An exposed greasy patch bordered by acidic side chains poses a double problem: a binder has to cover the hydrophobic surface while leaving the nearby charges with partners or with water. The target here, a bacterial acyl carrier protein, presents such a site to a 77-residue helical minibinder.

Target sequence: MKQELKKHMEERFMFEFDSDITEDTDLFKAGILDSFGYISLMTHIEEEYGVPLGDEILGNVAVSLSGIVAFVDAARLRAAGSR

Starting binder: SPRIRSQIIDFMRKLVKTPYSESAQVIKDFMKLVTDEEVLDILSHYLGEVEAARTDQQTRRAADGLIDALFSYVARN

Computed backbone of the complex, before any changes:
Amino acid sequence: MKQELKKHMEERFMFEFDSDITEDTDLFKAGILDSFGYISLMTHIEEEYGVPLGDEILGNVAVSLSGIVAFVDAARLRAAGSR
Amino acid sequence: SPRIRSQIIDFMRKLVKTPYSESAQVIKDFMKLVTDEEVLDILSHYLGEVEAARTDQQTRRAADGLIDALFSYVARN
């Protein structure tokens, strides 16, 4: 998941993760992500991984690769636990 | 309210997947479902910009603006 998402983000937002833009970089502050891009990315994740992220997509305060992976993993665990 | 929040989030998900030529219709269809005056004012403003747009770039900027305004509305409510 993380490596697939990393590649997808680099392609979608036309940048490369490197020593300046790391897995922990705040992508809003870096100017890579905006509200439209964030909603588009989260919509892709819901569809690709079959995970309902719900209203919590607007509650995610850390918008880095590692933060998004942690958010999605938590949502997957919640979905699995409610079966 | 939780209901309008969910409706806005579903609309934003739909709008980001909408071809630019269909953006105005998607906005109009959502306005039929909304009774909140602030949300209607936001939608009406950006509908006007989409309808006035002469290029895809102008439509993108209007759609971006709408998403940003709705994002901010949900954060406040």

All structures and binding effects described here are computed, and however reasonable they look, none has been measured.

The target's F36, I39 and L58 form the patch, with D34, E46, E47 and D55 around it. The binder faces them with helices 1 and 4. Every mutation is in the binder, and each candidate is built on and compared with the current lead, initially the starting design.

What does S6N+V16T+K17Q+I67Y do?

Result: It comes out behind in the prediction, with no reliable bound structure. In the current lead, S6 hydrogen-bonds to target D55, K17 pairs with target E47, and V16 and I67 lie against target F36. Disturbing any of these could be responsible.

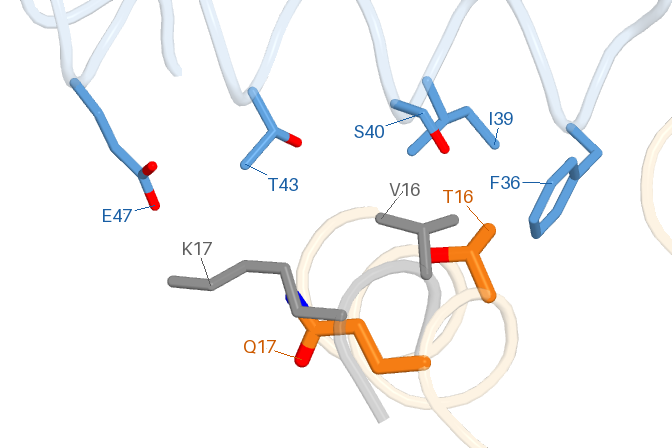
V16T and K17Q near target F36, I39, T43 and E47, with old side chains gray, new ones orange and target residues blue. Throughout, dashed lines are the polar contacts of just the one model drawn; the description keeps to bonds found in a majority of the models.

How does V16L+A63M+D68Y+V74F fare?

Result: This candidate also falls behind, and its placement on the target is uncertain. Every replacement is larger, so crowding is plausible, as is loss of the hydrogen bond from binder D68 to target S35.

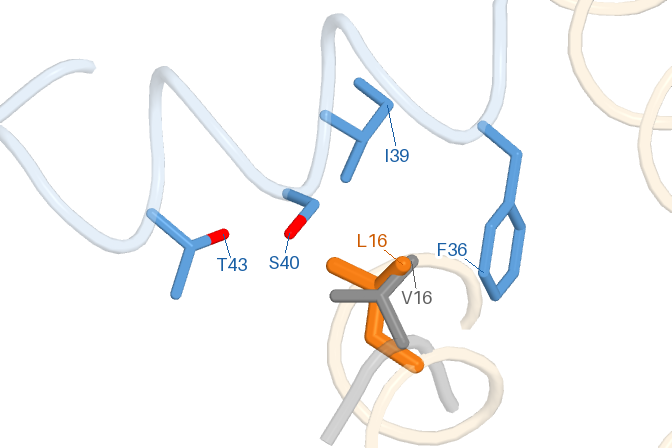
V16L beside target F36, I39, S40 and T43.

What about V74L alone?

Result: It comes out ahead in the prediction and becomes the current lead. Like valine, leucine on helix 4 touches target L58, and its longer reach may improve the fit. Elsewhere, binder R5 and R60 gain salt bridges to target D55 and D34 respectively, and binder A63 settles against target F36.

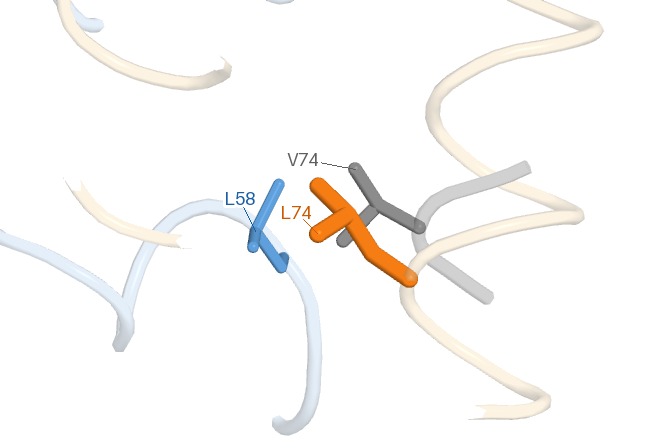
V74L next to target L58.

What follows from I9A, on helix 1?

Result: The prediction puts it far ahead, and A9 is carried forward. Alanine keeps isoleucine's contacts with target D55 and L58. Binder R5 now rests against both, and binder M12 reaches L58, suggesting that a small side chain lets the surrounding helix sit more snugly.

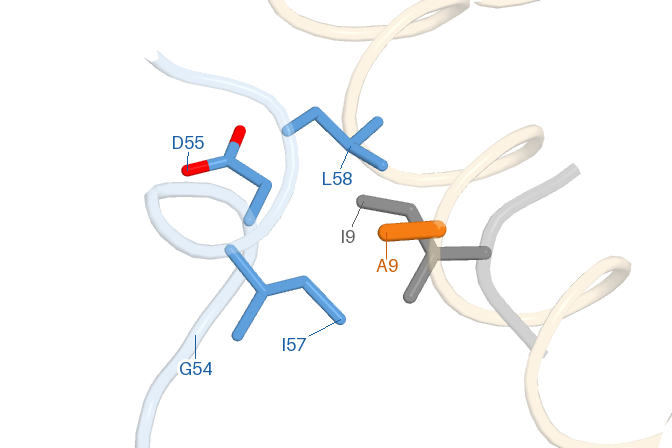
I9A among target G54, D55, I57 and L58.

How does F71L compare?

Result: It lands behind the current lead. From helix 4, phenylalanine spans target S35, Y38, I39 and L58, whereas leucine reaches only L58, and binder M12 loses its own contact there. Being hydrophobic is apparently not enough without the ring's breadth.

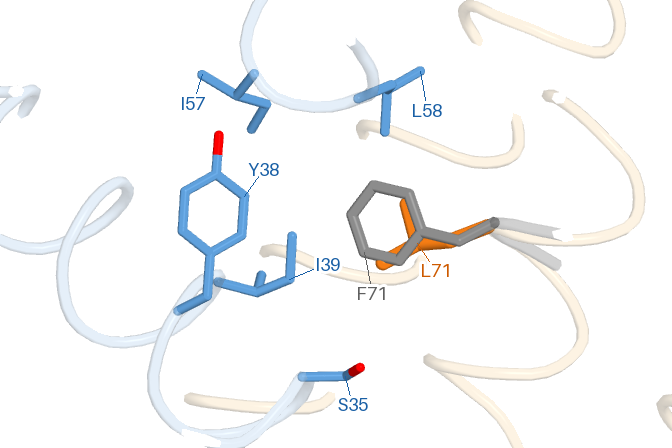
F71L facing target S35, Y38, I39 and L58.

Where does R13I+V16I+R60M+A63E end up?

Result: Far behind in the prediction, without a dependable binding geometry. Removing the arginines forfeits their salt bridges to target E46 and D34, while A63E puts a charge where alanine touched target F36. The individual costs cannot be separated.

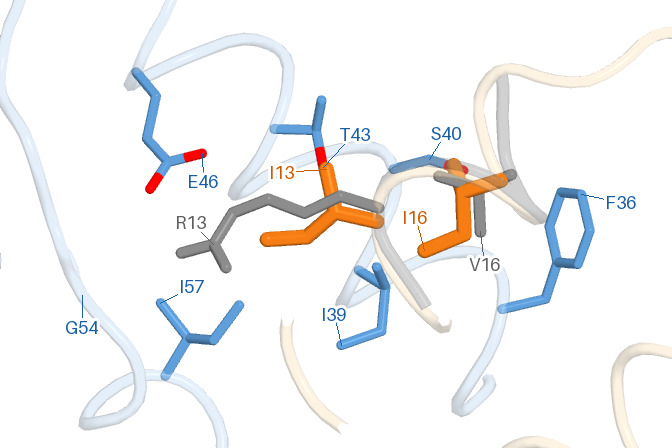
R13I and V16I laid onto the earlier design's pose, near target F36, I39, E46 and G54.

What happens with V16E?

Result: The candidate comes out far behind. Glutamate retains valine's contacts with target F36, I39 and S40, even adding a hydrogen bond to S40 and a salt bridge to target R12. Binder R13 and I67 gain packing, while R5 loses some. The likely lesson is that stripping water from a carboxylate beside hydrophobic residues can cost more than new contacts repay.

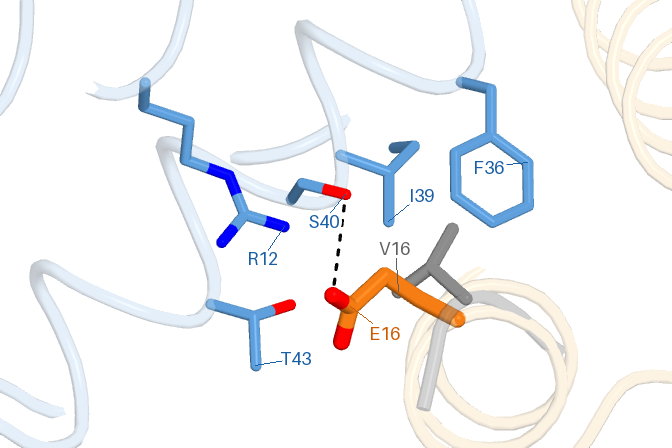
V16E with target R12, F36, I39 and S40.

What is the effect of Y20F, on helix 2?

Result: It draws level in the prediction, and Y20 stays. Either ring leans on target F36, so the tyrosine hydroxyl seems to contribute little.

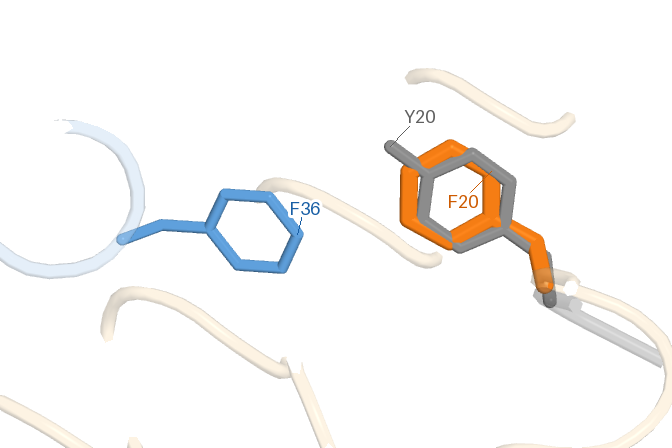
Y20F beside target F36.

How does the design respond to R13A?

Result: It drops far behind. Arginine reaches from helix 1 to form a salt bridge with target E46 and a hydrogen bond to the backbone of target G54. Alanine can make neither and merely grazes target I39 and T43, while binder R5 loses packing against target D55. This points to R13 as a polar anchor.

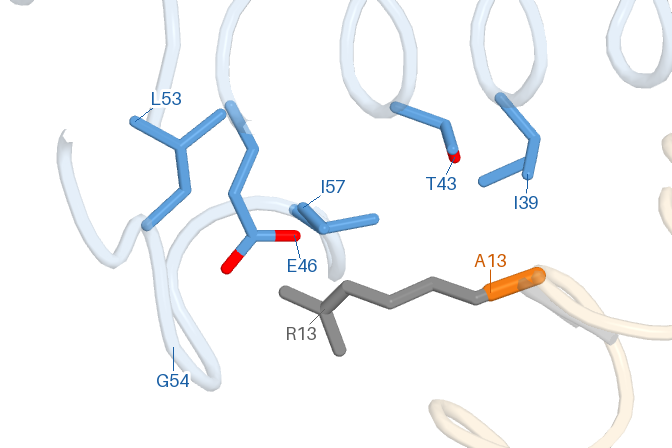
R13A near target I39, T43, E46 and G54.

And R60Y, on helix 4?

Result: The prediction is about even, so the current lead is unchanged. Arginine's salt bridge to target D34 gives way to a hydrogen bond and packing from tyrosine, and contact with target F36 persists. The exchange appears to be a fair trade.

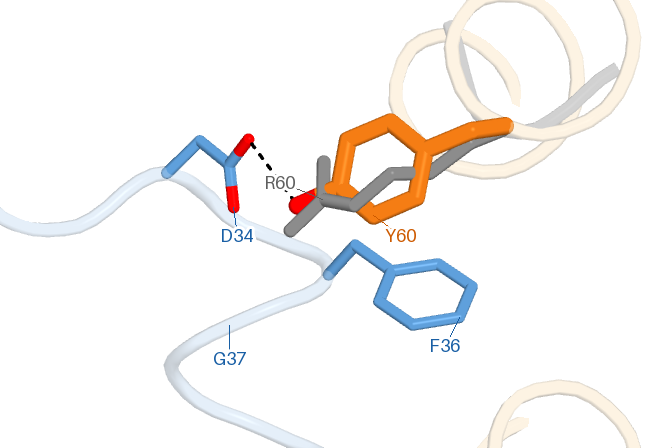
R60Y alongside target D34, F36 and G37.

What does A9Q+R13E+V16L+F71L bring?

Result: It trails far behind, and no trustworthy complex emerges. R13E places a negative charge where arginine paired with target E46, A9Q restores bulk where trimming helped, and F71L has already fallen behind alone. These are reasonable suspects, but their shares, and that of V16L, are unknown.

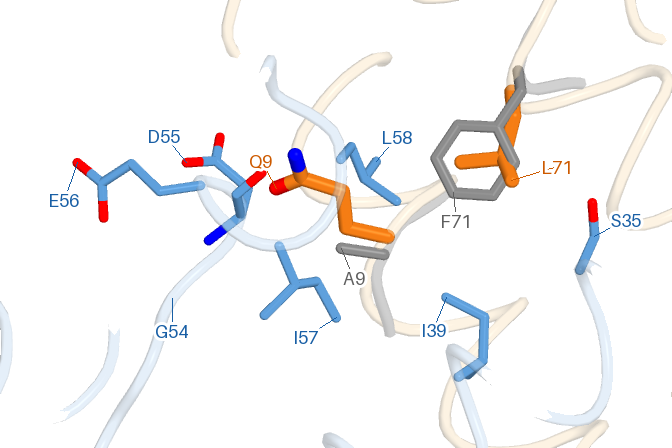
F71L and A9Q laid onto the earlier design's pose, near target S35, I39, D55 and L58.

How does V16Y turn out?

Result: This mutation comes out far behind in the prediction. Valine fits against target F36, I39 and S40, but tyrosine yields no convincing bound arrangement. The ring is probably too large, which together with V16E suggests limits on both size and charge.

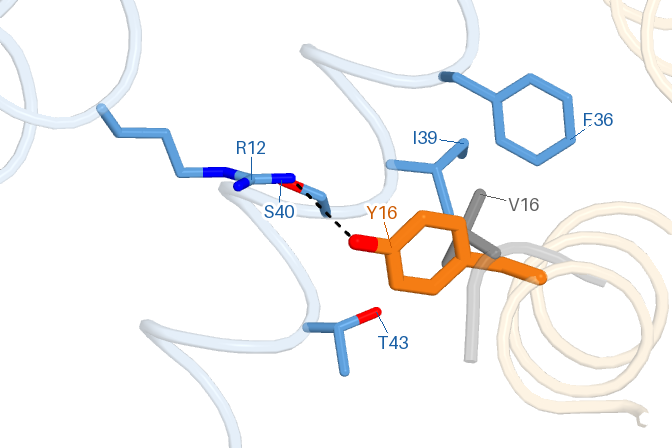
V16Y with target R12, F36, I39 and S40.

Where does K17H place?

Result: Behind the current lead. Lysine on helix 1 lies along target T43 and ends in a salt bridge to target E47. Histidine, shorter and mostly uncharged at neutral pH, only brushes E47, so both reach and charge may matter.

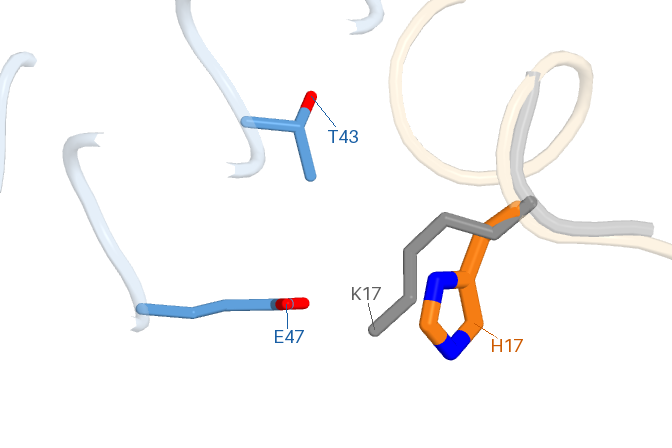
K17H near target T43 and E47.

What comes of R5K+R60Y+D68Q+L74I?

Result: The combination comes out ahead in the prediction, and all four mutations enter the current lead. K5 still lies against target D55 and L58 but lacks arginine's salt bridge. Y60 again trades a salt bridge for a hydrogen bond to target D34, and this time binder R61 pairs with that aspartate. Q68 gives up the hydrogen bond to target S35, and I74 keeps leucine's contact with target L58. Recruiting R61 may help, but no single mutation can be credited.

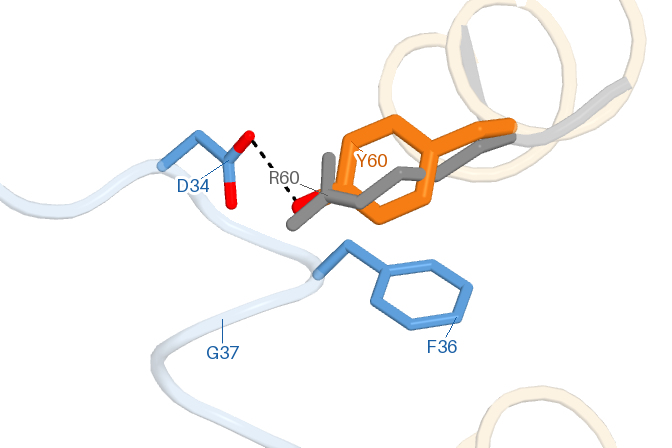
R60Y with target D34, F36 and G37.

What if Q68D brings the aspartate back?

Result: The two designs run level, and Q68 remains. Aspartate restores the hydrogen bond to target S35, which glutamine hardly reaches. Perhaps that bond is worth little more than the bonds to water it replaces.

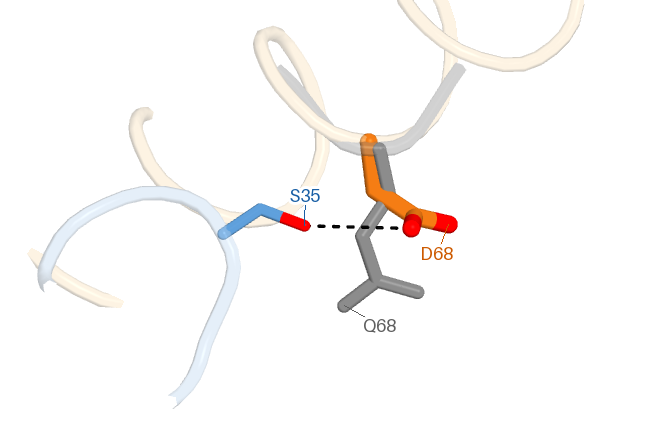
Q68D next to target S35.

How does D64N, on helix 4, compare?

Result: It comes out neither ahead nor behind, so D64 is retained. Both side chains touch target D34 and F36 and hydrogen-bond to the backbone of target S35 and F36. Asparagine removes a negative charge close to D34, but binder R61 loses its salt bridge there, and the effects may cancel.

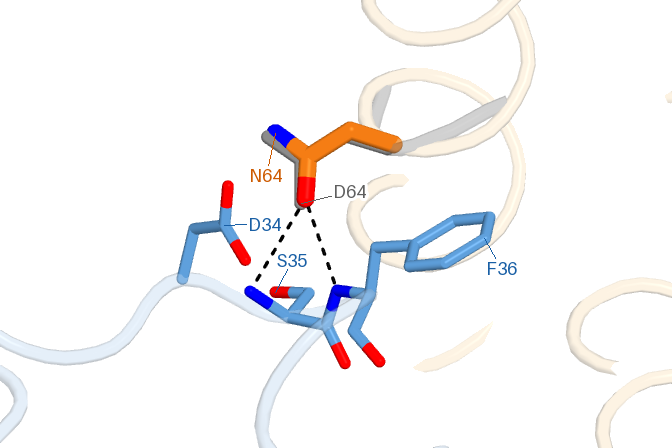
D64N among target D34, S35 and F36.

The best design overall is the starting binder with R5K+I9A+R60Y+D68Q+V74I. It comes out far ahead of the start in the prediction, with a confidently modelled interface.

Final binder: SPRIKSQIADFMRKLVKTPYSESAQVIKDFMKLVTDEEVLDILSHYLGEVEAARTDQQTYRAADGLIQALFSYIARN

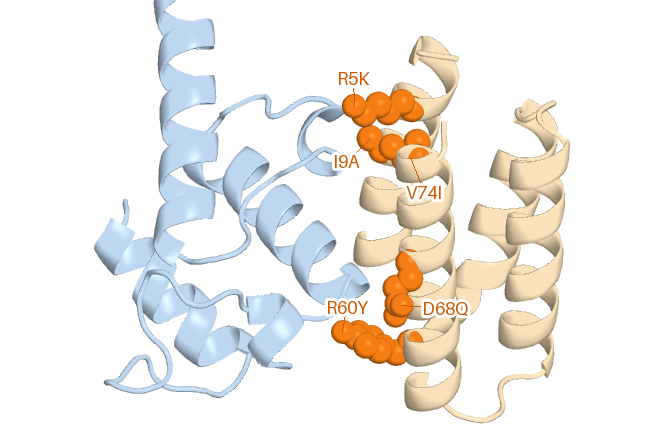
The whole final complex, with the target pale blue, the binder pale orange and side chains that differ from the start as orange spheres.

The predictions favor a binder whose hydrophobic side chains are closely sized to the target's F36, I39 and L58. That means a small alanine at binder position 9, a compact valine at 16, a broad aromatic ring at 71, and leucine or isoleucine at 74, with M12 and I67 completing the modelled cover. At the acidic rim, they favor long, positive side chains: above all binder R13 for target E46 and the G54 backbone, then binder K17 for target E47.

There is more latitude at binder positions 20, 60, 64 and 68, where the single substitutions tried leave the prediction about level. The changes to avoid are a negative charge or large ring at 16, bulk at 9, a smaller side chain at 71, and loss of the positive charge at 13 or 17.